# Antibody Recognition of the Biofilm Development Protein YmgB/AriR

Target, biofilm development protein YmgB/AriR: MSDGGDFFTELHPQVAEVLGIAVLQLLAERREPSREALLEVIQVLWQEGDADLPVELAIDVLSIK

Starting antibody Fv, numbered sequentially along each chain: VH: EVQLVESGGGLVQPGGSLRLSCAASGFTFSSGPMHWVRQAPGKGLEWVAYIRVDDGRTYYADSVKGRFTISADTSKNTAYLQMNSLRAEDTAVYYCARVELSSPSSYKIYWGQGTLVTVSS VL: DIQMTQSPSSLSASVGDRVTITCRASQSIYDYLAWYQQKPGKAPKLLIYSATSLQSGVPSRFSGSRSGTDFTLTISSLQPEDFATYYCQQIYSTPWTFGQGTKVEIK

Predicted structure:
């Protein structure tokens, strides 16, 4: 029943790309990944403009309890 | 299941105000966006407004900027559309909508049944 | 803003016909496109999301496809309840935009 495998298989590629960019940004900043750090980075990188669905869904993924 | 129910529509004179409600159930209201979309009689669909409750971002169609305000009350699981300075061209059925992640399908789109706003003398 | 160009504006068909409706996006929206059916006096009903995914409870005679920025809704064998107006919608970015609609009429 878990788990990360099924979850990632069902994500849209564009959502996975947003999350991947956020992780790469944290690594470049030499920061430890966490839910909060990823959300912070996404907010900074995509702060301006229209609400793009892949970014919104990435935020939703990270907000799952 | 996700359910969205609009209310608050009615007849109002030009220049008047009206507040629409979108009561939500079946999801965590404090995460994810809510949208308003309208359809004038005999016309196509027009997006109106967006709110993301968890970070407070809002966006509006140019046709309603400065007149309409979208908001939410998480304690009531309800989004609102405050419509001021109403004009005849605002006459429409107003729907709320939401896009939400779904495990089997990536995401799903939910719509309410709509509430009619008539702006007429 | 992303423009959605839908064609045709109307068509006449008989029960049993194969019906094809197209939408073209003015820029890439990947597969973030939905199709709706609307009957007079009723709310739009979601048929297809993610360009090709059939909404629960929608008959399998409805299908969607994508080629680049061109999207197609197909009804494989038209039924009496399918006479309606159909809309496409991009949900990729705000403002959400819709095609102008295709009215499918009985011949």
């Amino acid at each position: 029943m878990s788990d990360g495998g099924d979850f990632f298989t069902e994500l849209h590629p564009q959502v996975a790309e947003v999350l991947g960019i956020a992780v790469l940004q944290l690594l470049a900043e030499r920061r430890e990944p966490s839910r909060e750090a990823l959300l912070e980075v996404i907010q900074v990188l995509w702060q301006e403009g229209d609400a793009d669905l892949p970014v919104e869904l990435a935020i939703d993924v990270l907000s799952i309890k | 299941e996700v359910q969205l129910v609009e209310s608050g529509g009615g007849l109002v004179q030009p220049g008047g105000s009206l507040r629409l409600s979108c009561a939500a159930s079946g999801f965590t209201f404090s995460s994810g966006p809510m949208h308003w979309v309208r359809q004038a009689p005999g016309k196509g669909l027009e997006w109106v407004a967006y709110i993301r409750v968890d970070d407070g971002r809002t966006y509006y169609a140019d046709s309603v900027k400065g007149r309409f305000t979208i908001s939410a009350d998480t304690s009531k699981n309800t989004a609102y559309l405050q419509m001021n300075s109403l004009r005849a061209e605002d006459t429409a059925v107003y729907y709320c909508a939401r896009v939400e992640l779904s495990s089997p399908s990536s995401y799903k789109i939910y719509w309410g049944q709509g509430t009619l706003v008539t702006v007429s003398s | 803003d992303i423009q959605m160009t839908q064609s045709p504006s109307s068509l006449s068909a008989s029960v049993g016909d194969r019906v094809t409706i197209t939408c073209r996006a003015s820029q890439s929206i990947y597969d973030y496109l939905a199709w709706y059916q609307q009957k007079p006096g009723k709310a739009p009903k979601l048929l297809i999301y993610s360009a090709t995914s059939l909404q629960s409870g929608v008959p399998s005679r409805f299908s969607g496809s994508r080629s680049g920025t061109d999207f197609t809704l197909t009804i494989s064998s038209l039924q009496p309840e399918d006479f309606a107006t159909y809309y496409c919608q991009q949900i990729y970015s705000t403002p959400w935009t819709f095609g102008q609609g295709t009215k499918v009429e009985i011949k």

All structures and binding effects described here were predicted by computer rather than measured.

## 1. Heavy-chain Y59Q + light-chain T94F

The calculation disfavored heavy-chain Y59Q + light-chain T94F relative to the starting design, which remained the template. Both original residues had held the same target loop: Tyr59 lay against Gly49, Asp50 and Ala51 and hydrogen-bonded to the Gly49 backbone, while Thr94 bonded to the backbone of Ala51. The mutant could not be placed reliably on the target, so the cost of each substitution remained unknown.

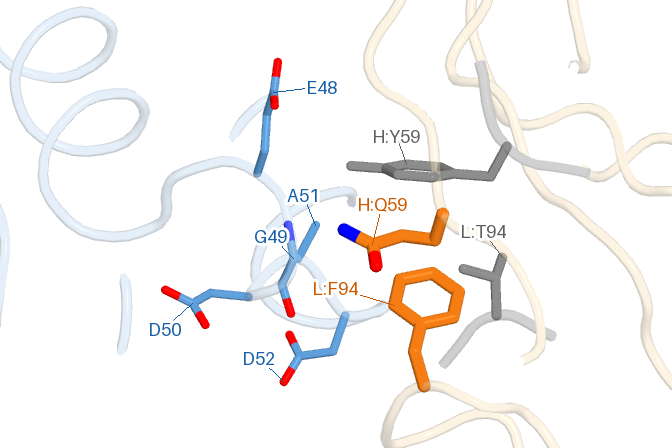
Heavy-chain Y59Q + light-chain T94F beside target residues Glu48 to Asp52, with old side chains in gray, new ones in orange and the target in blue. These views use one predicted model apiece and draw its polar contacts as dashes; some don't hold up in repeat predictions, and the text doesn't count them.

## 2. Heavy-chain Y59L

Heavy-chain Y59L, in CDR-H2, was favored by the calculation and became the template. Leucine kept tyrosine's packing against target Asp50 and Ala51 but let go of Gly49. Heavy-chain Arg57 bonded to the Gly49 backbone instead, giving up its salt bridge to target Glu56, against which heavy-chain Tyr50 now packed. A smaller nonpolar side chain apparently sufficed when a neighbor supplied the hydrogen bond.

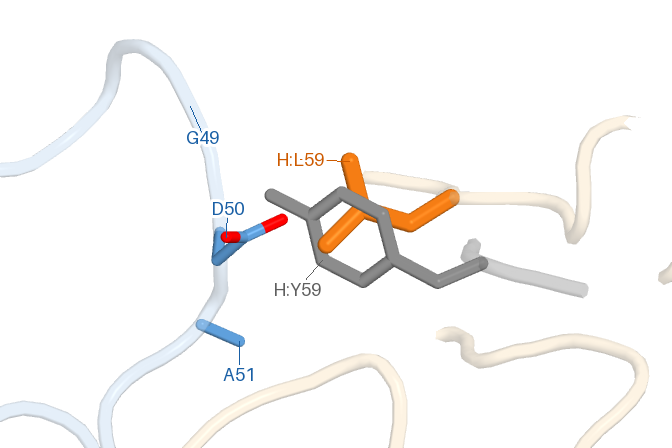
Heavy-chain Y59L beside target Gly49, Asp50 and Ala51.

## 3. Heavy-chain R52Y + light-chain Y30A

Heavy-chain R52Y + light-chain Y30A was strongly disfavored. Arg52 had formed salt bridges with target Glu56 and Asp60 and rested on Ile59, while Tyr30 had covered target Gln14. No dependable model of the complex emerged. Losing a positive charge opposite two carboxylates was a plausible cause, although alanine also removed an aromatic surface.

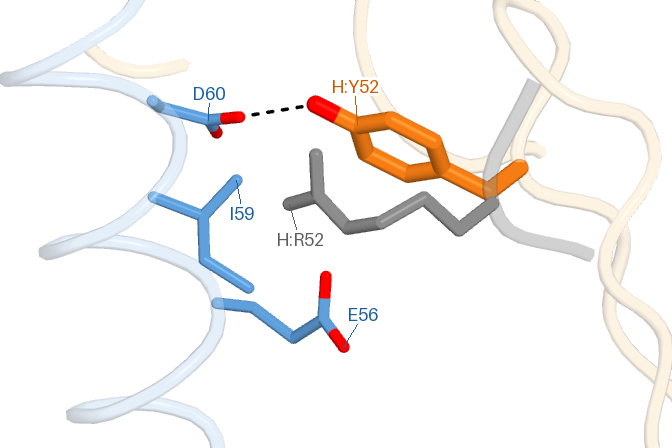
Heavy-chain R52Y with target Glu56, Ile59 and Asp60.

## 4. Heavy-chain D54K

The calculation was essentially indifferent to heavy-chain D54K, and the template was kept. Aspartate had only grazed target Ile59, whereas the longer lysine reached target Leu39. Heavy-chain Pro33 and Arg57 gained packing on target Glu56 and Glu48, respectively, but heavy-chain Arg52 lost its salt bridge to Asp60. These changes may have canceled.

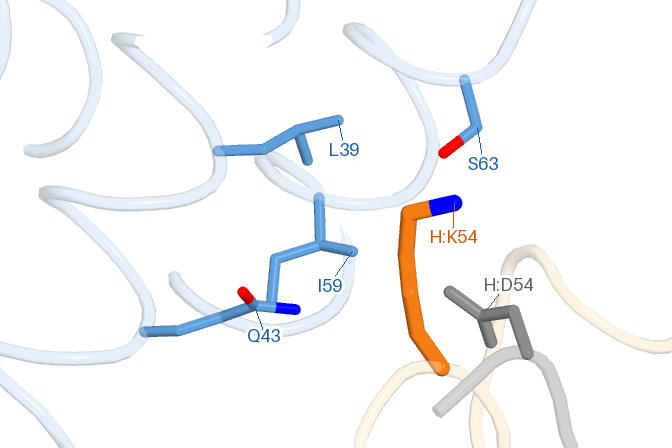
Heavy-chain D54K with target Leu39, Gln43, Ile59 and Ser63.

## 5. Heavy-chain L59M + light-chain T94K

Combining heavy-chain L59M + light-chain T94K gave a mutant that the calculation disfavored. Lys94 gained a salt bridge to target Glu56 but lost threonine's backbone-to-backbone bond with Ala51. Met59 left target Ala51 and only brushed Asp50, while heavy-chain Tyr50 and Val99 lost contact with target Ala51 and Leu53, respectively. The new ion pair seemingly could not repay a looser fit around the loop.

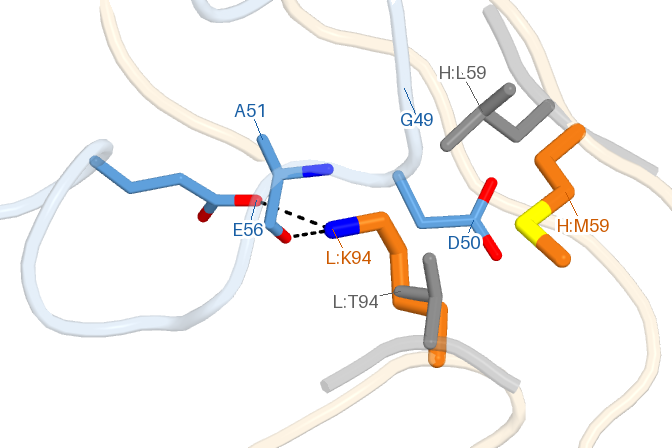
Light-chain T94K and heavy-chain L59M near target Gly49, Asp50, Ala51 and Glu56.

## 6. Heavy-chain S31T + light-chain Y32F

The calculation favored heavy-chain S31T + light-chain Y32F, and both entered the template. Neither serine nor threonine at heavy-chain position 31 made lasting contact with the target. In CDR-L1, Phe32 preserved tyrosine's packing on target His12, Gln14, Leu53 and Pro54 but shed its hydrogen bonds to the first two. Light-chain Asp31 picked up a bond to His12. The contacts pointed toward Y32F, though this mutant could not separate the substitutions.

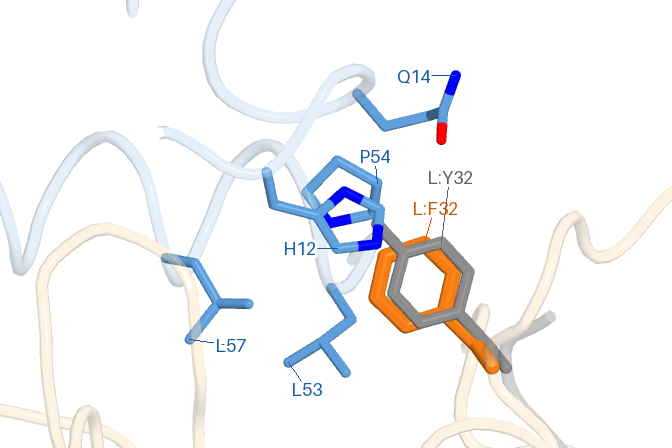
Light-chain Y32F among target His12, Gln14, Leu53, Pro54 and Leu57.

## 7. Heavy-chain R52L + V99A

Heavy-chain R52L + V99A was heavily disfavored by the calculation. Leucine could not reproduce arginine's salt bridges to target Glu56 and Asp60, and alanine shortened a CDR-H3 side chain that had packed on target Leu53. The binding geometry was too uncertain to interpret. As in mutant 3, replacing Arg52 accompanied a large setback, but a second substitution again obscured the cause.

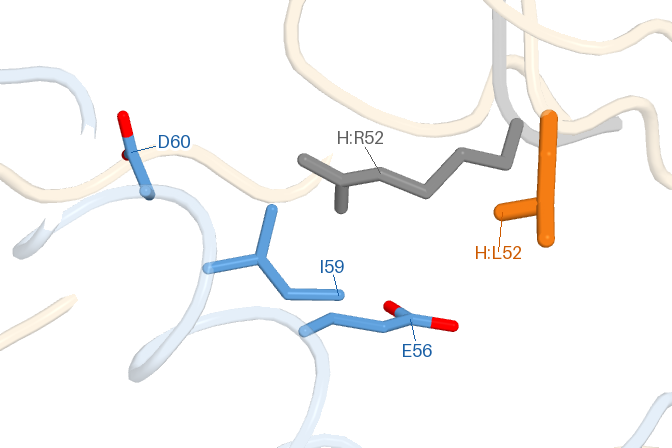
Heavy-chain R52L facing target Glu56, Ile59 and Asp60.

## 8. Heavy-chain D55F + S105T

Heavy-chain D55F + S105T was neither favored nor disfavored, so the template stood. Phe55 packed on target Gln43 and Ile59, where aspartate had scarcely reached Gln43. Thr105 still touched target Glu10 but lost serine's hydrogen bonds to its backbone and the packing on Leu11. A gain in CDR-H2 may have offset a loss in CDR-H3.

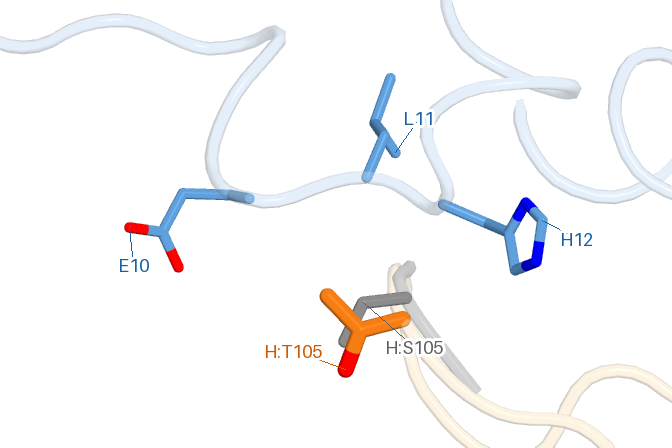
Heavy-chain S105T next to target Glu10, Leu11 and His12.

## 9. Light-chain Y30L

Light-chain Y30L was disfavored. Leucine still packed on target Gln14, as tyrosine had, but light-chain Asp31 lost its bond to target His12 and Phe32 no longer packed on Gln14. The flat aromatic ring probably helped hold the rest of CDR-L1 against the target.

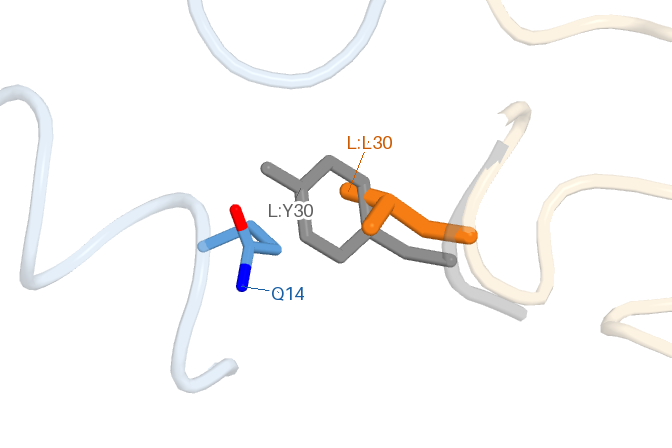
Light-chain Y30L against target Gln14.

## 10. Heavy-chain D54K + light-chain I91M

With heavy-chain D54K + light-chain I91M, the calculation favored the mutant, which became the template. Lys54 packed on target Ile59 and Ser63, extending aspartate's marginal contact, and Met91 in CDR-L3 took over isoleucine's packing on target Leu53. Heavy-chain Pro33 met target Glu56 and heavy-chain Asp55 bonded to Gln43, while heavy-chain Arg52 lost its bridge to Asp60. Because D54K alone had been neutral in an earlier template, the gain could not simply be credited to lysine.

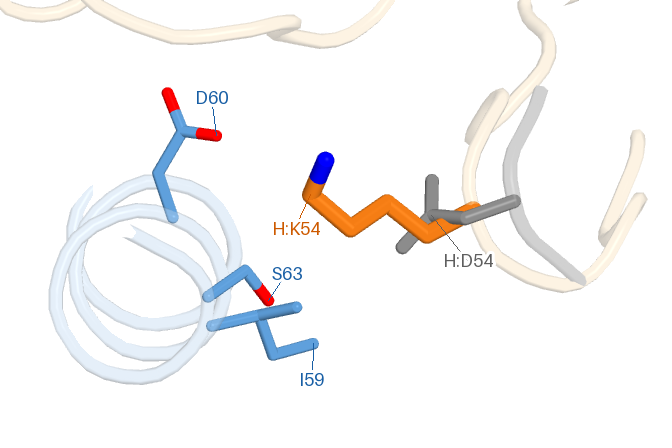
Heavy-chain D54K with target Ile59, Asp60 and Ser63.

## 11. Heavy-chain S102T + P104T

Heavy-chain S102T + P104T made no appreciable difference to the calculation and was not retained. Position 102 had no persistent target contact with either side chain. Thr104 replaced proline's glancing contacts with a hydrogen bond to the backbone of target Glu10, and heavy-chain Lys54 bonded to target Ser63. These peripheral bonds may have been worth little more than the bonds to water they replaced.

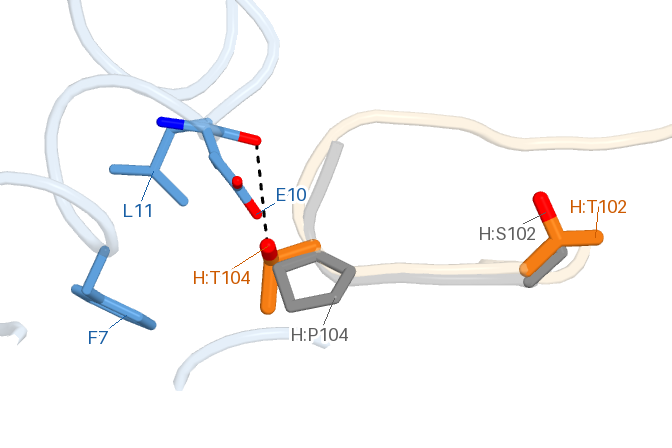
Heavy-chain P104T and S102T near target Phe7, Glu10 and Leu11.

## 12. Light-chain F32Y

The reversion light-chain F32Y was disfavored by the calculation. Tyrosine kept the ring's packing and restored hydrogen bonds to target His12 and Gln14, yet heavy-chain Ser105 lost its backbone bond to target Glu10. This single substitution isolated a preference for phenylalanine, perhaps because accommodating the hydroxyl shifted the neighboring target segment.

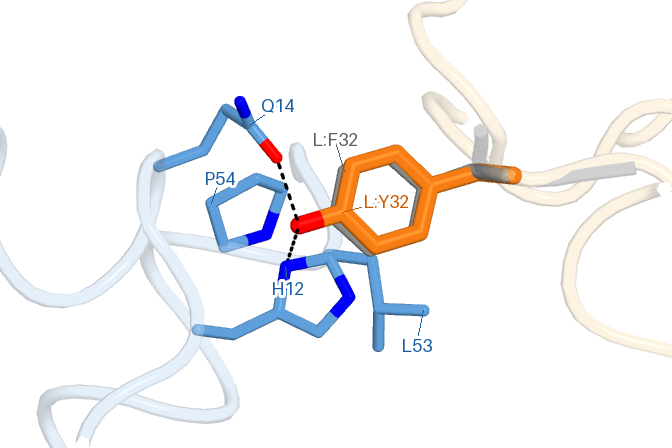
Light-chain F32Y among target His12, Gln14, Leu53 and Pro54.

## 13. Heavy-chain K54D + light-chain F32Y

The calculation also disfavored heavy-chain K54D + light-chain F32Y. Tyr32 again bonded to target His12 and Gln14, and heavy-chain Ser105 again lost its backbone bond to Glu10. Asp54 gave up most of lysine's contact with target Ile59 and Ser63. Heavy-chain Arg52 recovered its bridge to target Asp60, while heavy-chain Pro33 left Glu56. Since F32Y was unfavorable alone, the effect of K54D stayed unresolved.

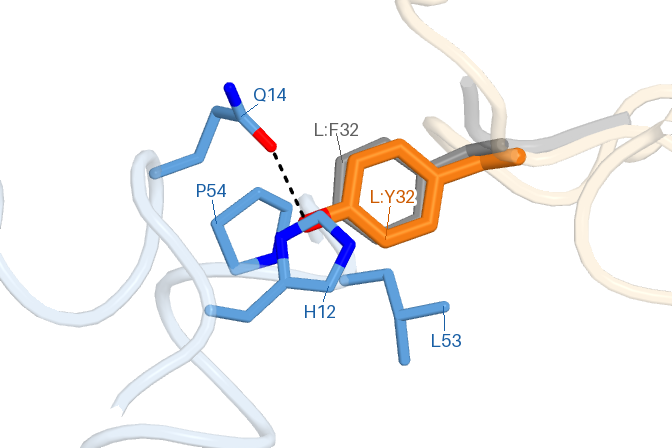
Light-chain F32Y with target His12, Gln14, Leu53 and Pro54.

## 14. Heavy-chain L101K + light-chain Y92F

Heavy-chain L101K + light-chain Y92F proved unfavorable in the calculation. Phe92 retained tyrosine's backbone bond to target Leu53 and its packing on Pro54. Leu101 had covered target Leu57, Asp60 and Val61, whereas lysine merely skimmed Val61. Heavy-chain Thr31 gained contacts with target Asp60 and Ser63, but heavy-chain Glu100 came close to the like-charged Asp60. Lost hydrophobic packing was the likelier explanation, though it was not tested separately.

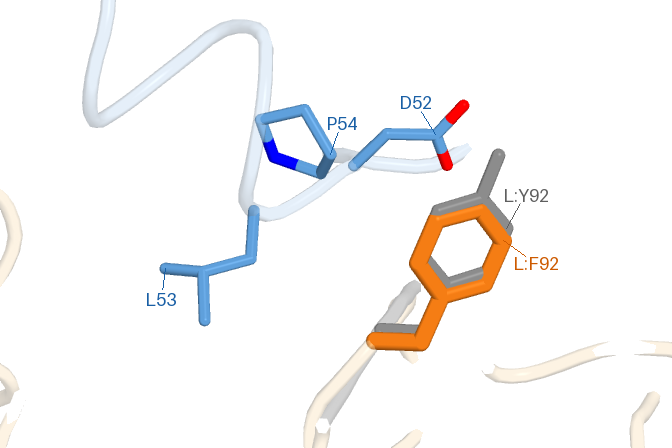
Light-chain Y92F beside target Asp52, Leu53 and Pro54.

## 15. Heavy-chain Y50F

Heavy-chain Y50F left the calculated outcome about the same and was not adopted. Phenylalanine maintained the packing on target Ala51 and Glu56 while losing the hydrogen bond to Glu56. The hydroxyl appeared dispensable, possibly because heavy-chain Arg52 also engaged that carboxylate.

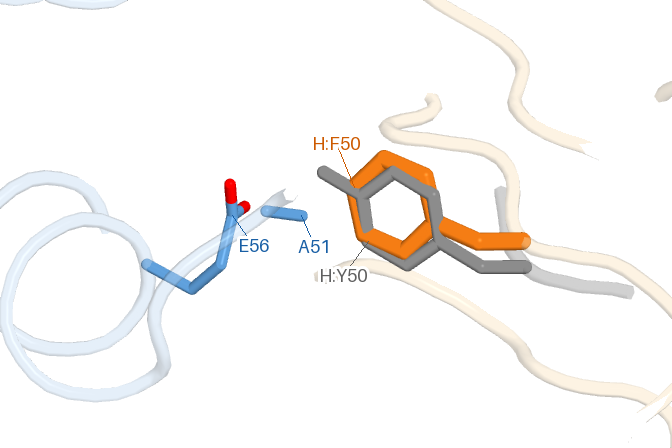
Heavy-chain Y50F against target Ala51 and Glu56.

## 16. Light-chain M91I

The calculation showed no clear preference for or against light-chain M91I, so methionine stayed. Both side chains packed on target Leu53. Heavy-chain Ser105 lost its backbone bond to target Glu10 without evident cost, suggesting that this loss alone did not explain mutant 12. With D54K and M91I each neutral in isolation, neither position could claim the gain of mutant 10.

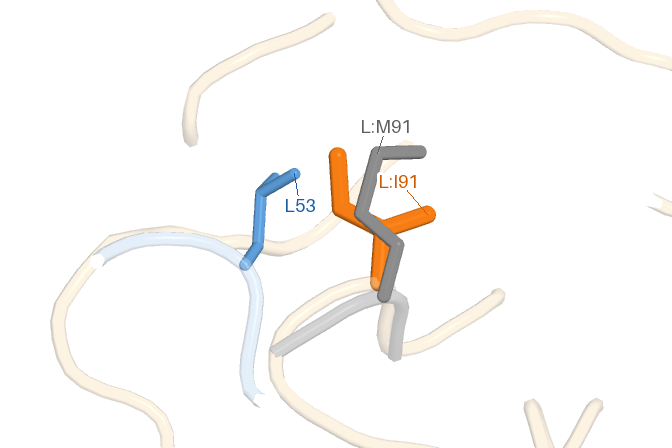
Light-chain M91I against target Leu53.

## 17. Light-chain S93Y

Light-chain S93Y was sharply disfavored. Serine had hydrogen-bonded to target Asp52, whereas tyrosine only packed against it, and heavy-chain Asp55 lost its bond to target Gln43. A bulky ring probably served this carboxylate poorly and may have crowded the flanking backbone bonds from CDR-L3.

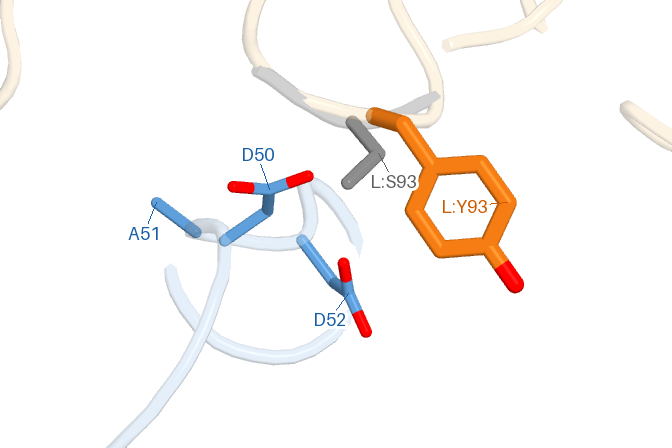
Light-chain S93Y beside target Asp50, Ala51 and Asp52.

## 18. Heavy-chain L59N

The calculation disfavored heavy-chain L59N, and leucine was kept. Asparagine made only faint contact with target Gly49 and Asp50 and none with Ala51. A new bond from heavy-chain Arg57 to the backbone of target Trp46 did not compensate. As the two side chains are similar in size, leucine's nonpolar surface was probably what mattered.

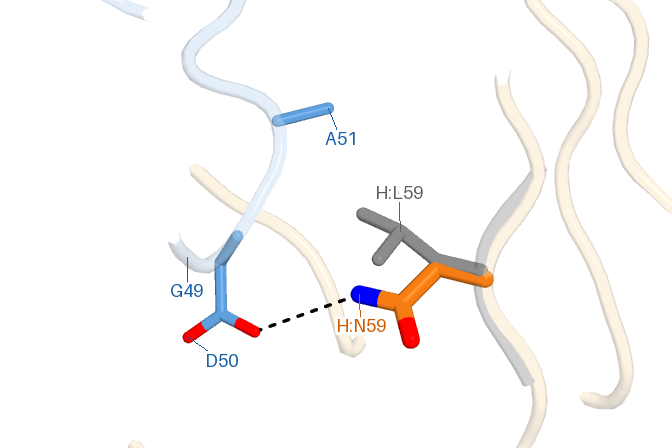
Heavy-chain L59N near target Gly49, Asp50 and Ala51.

## The final design and the target's preferences

The best design was mutant 10, carrying heavy-chain S31T + D54K + Y59L and light-chain Y32F + I91M. It was strongly favored over the starting design, with moderate confidence in its predicted interface.

Final sequence: VH: EVQLVESGGGLVQPGGSLRLSCAASGFTFSTGPMHWVRQAPGKGLEWVAYIRVKDGRTLYADSVKGRFTISADTSKNTAYLQMNSLRAEDTAVYYCARVELSSPSSYKIYWGQGTLVTVSS VL: DIQMTQSPSSLSASVGDRVTITCRASQSIYDFLAWYQQKPGKAPKLLIYSATSLQSGVPSRFSGSRSGTDFTLTISSLQPEDFATYYCQQMYSTPWTFGQGTKVEIK

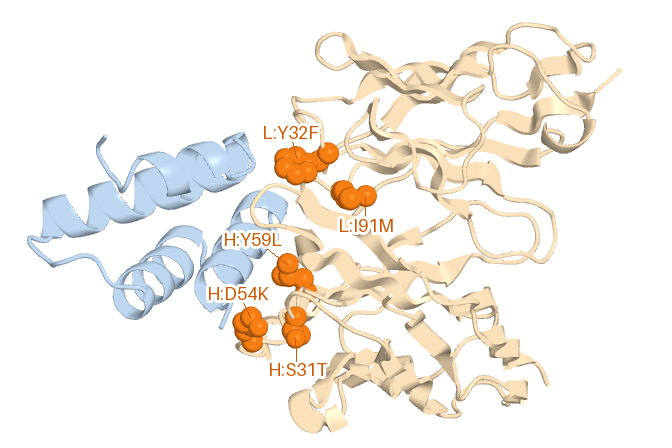
The final complex, with the target in pale blue, the antibody in pale orange and side chains that differ from the start as orange spheres.

The predictions favored nonpolar cover over target Leu53, Pro54, Leu57 and Val61, supplied by heavy-chain Val99, Leu101 and Tyr107 and light-chain Phe32, Tyr92 and either methionine or isoleucine at 91. Near target His12 and Gln14, they preferred tyrosine to leucine at light-chain 30 and phenylalanine to tyrosine at 32.

Along the target's Gly49 to Asp52 loop, the favored arrangement combined leucine at heavy-chain 59 with small, hydrogen-bonding light-chain Ser93 and Thr94. The acidic face around target Glu56 appeared to need a positive partner in heavy-chain Arg52, although that residue was only replaced in double mutants.

The predictions argued against a bulky ring at light-chain 93, a polar amide at heavy-chain 59 and, less directly, lysine at heavy-chain 101 or long or bulky side chains at light-chain 94. Extra hydrogen bonds and salt bridges offered no dependable gain in predicted binding, especially when they displaced existing packing or backbone contacts.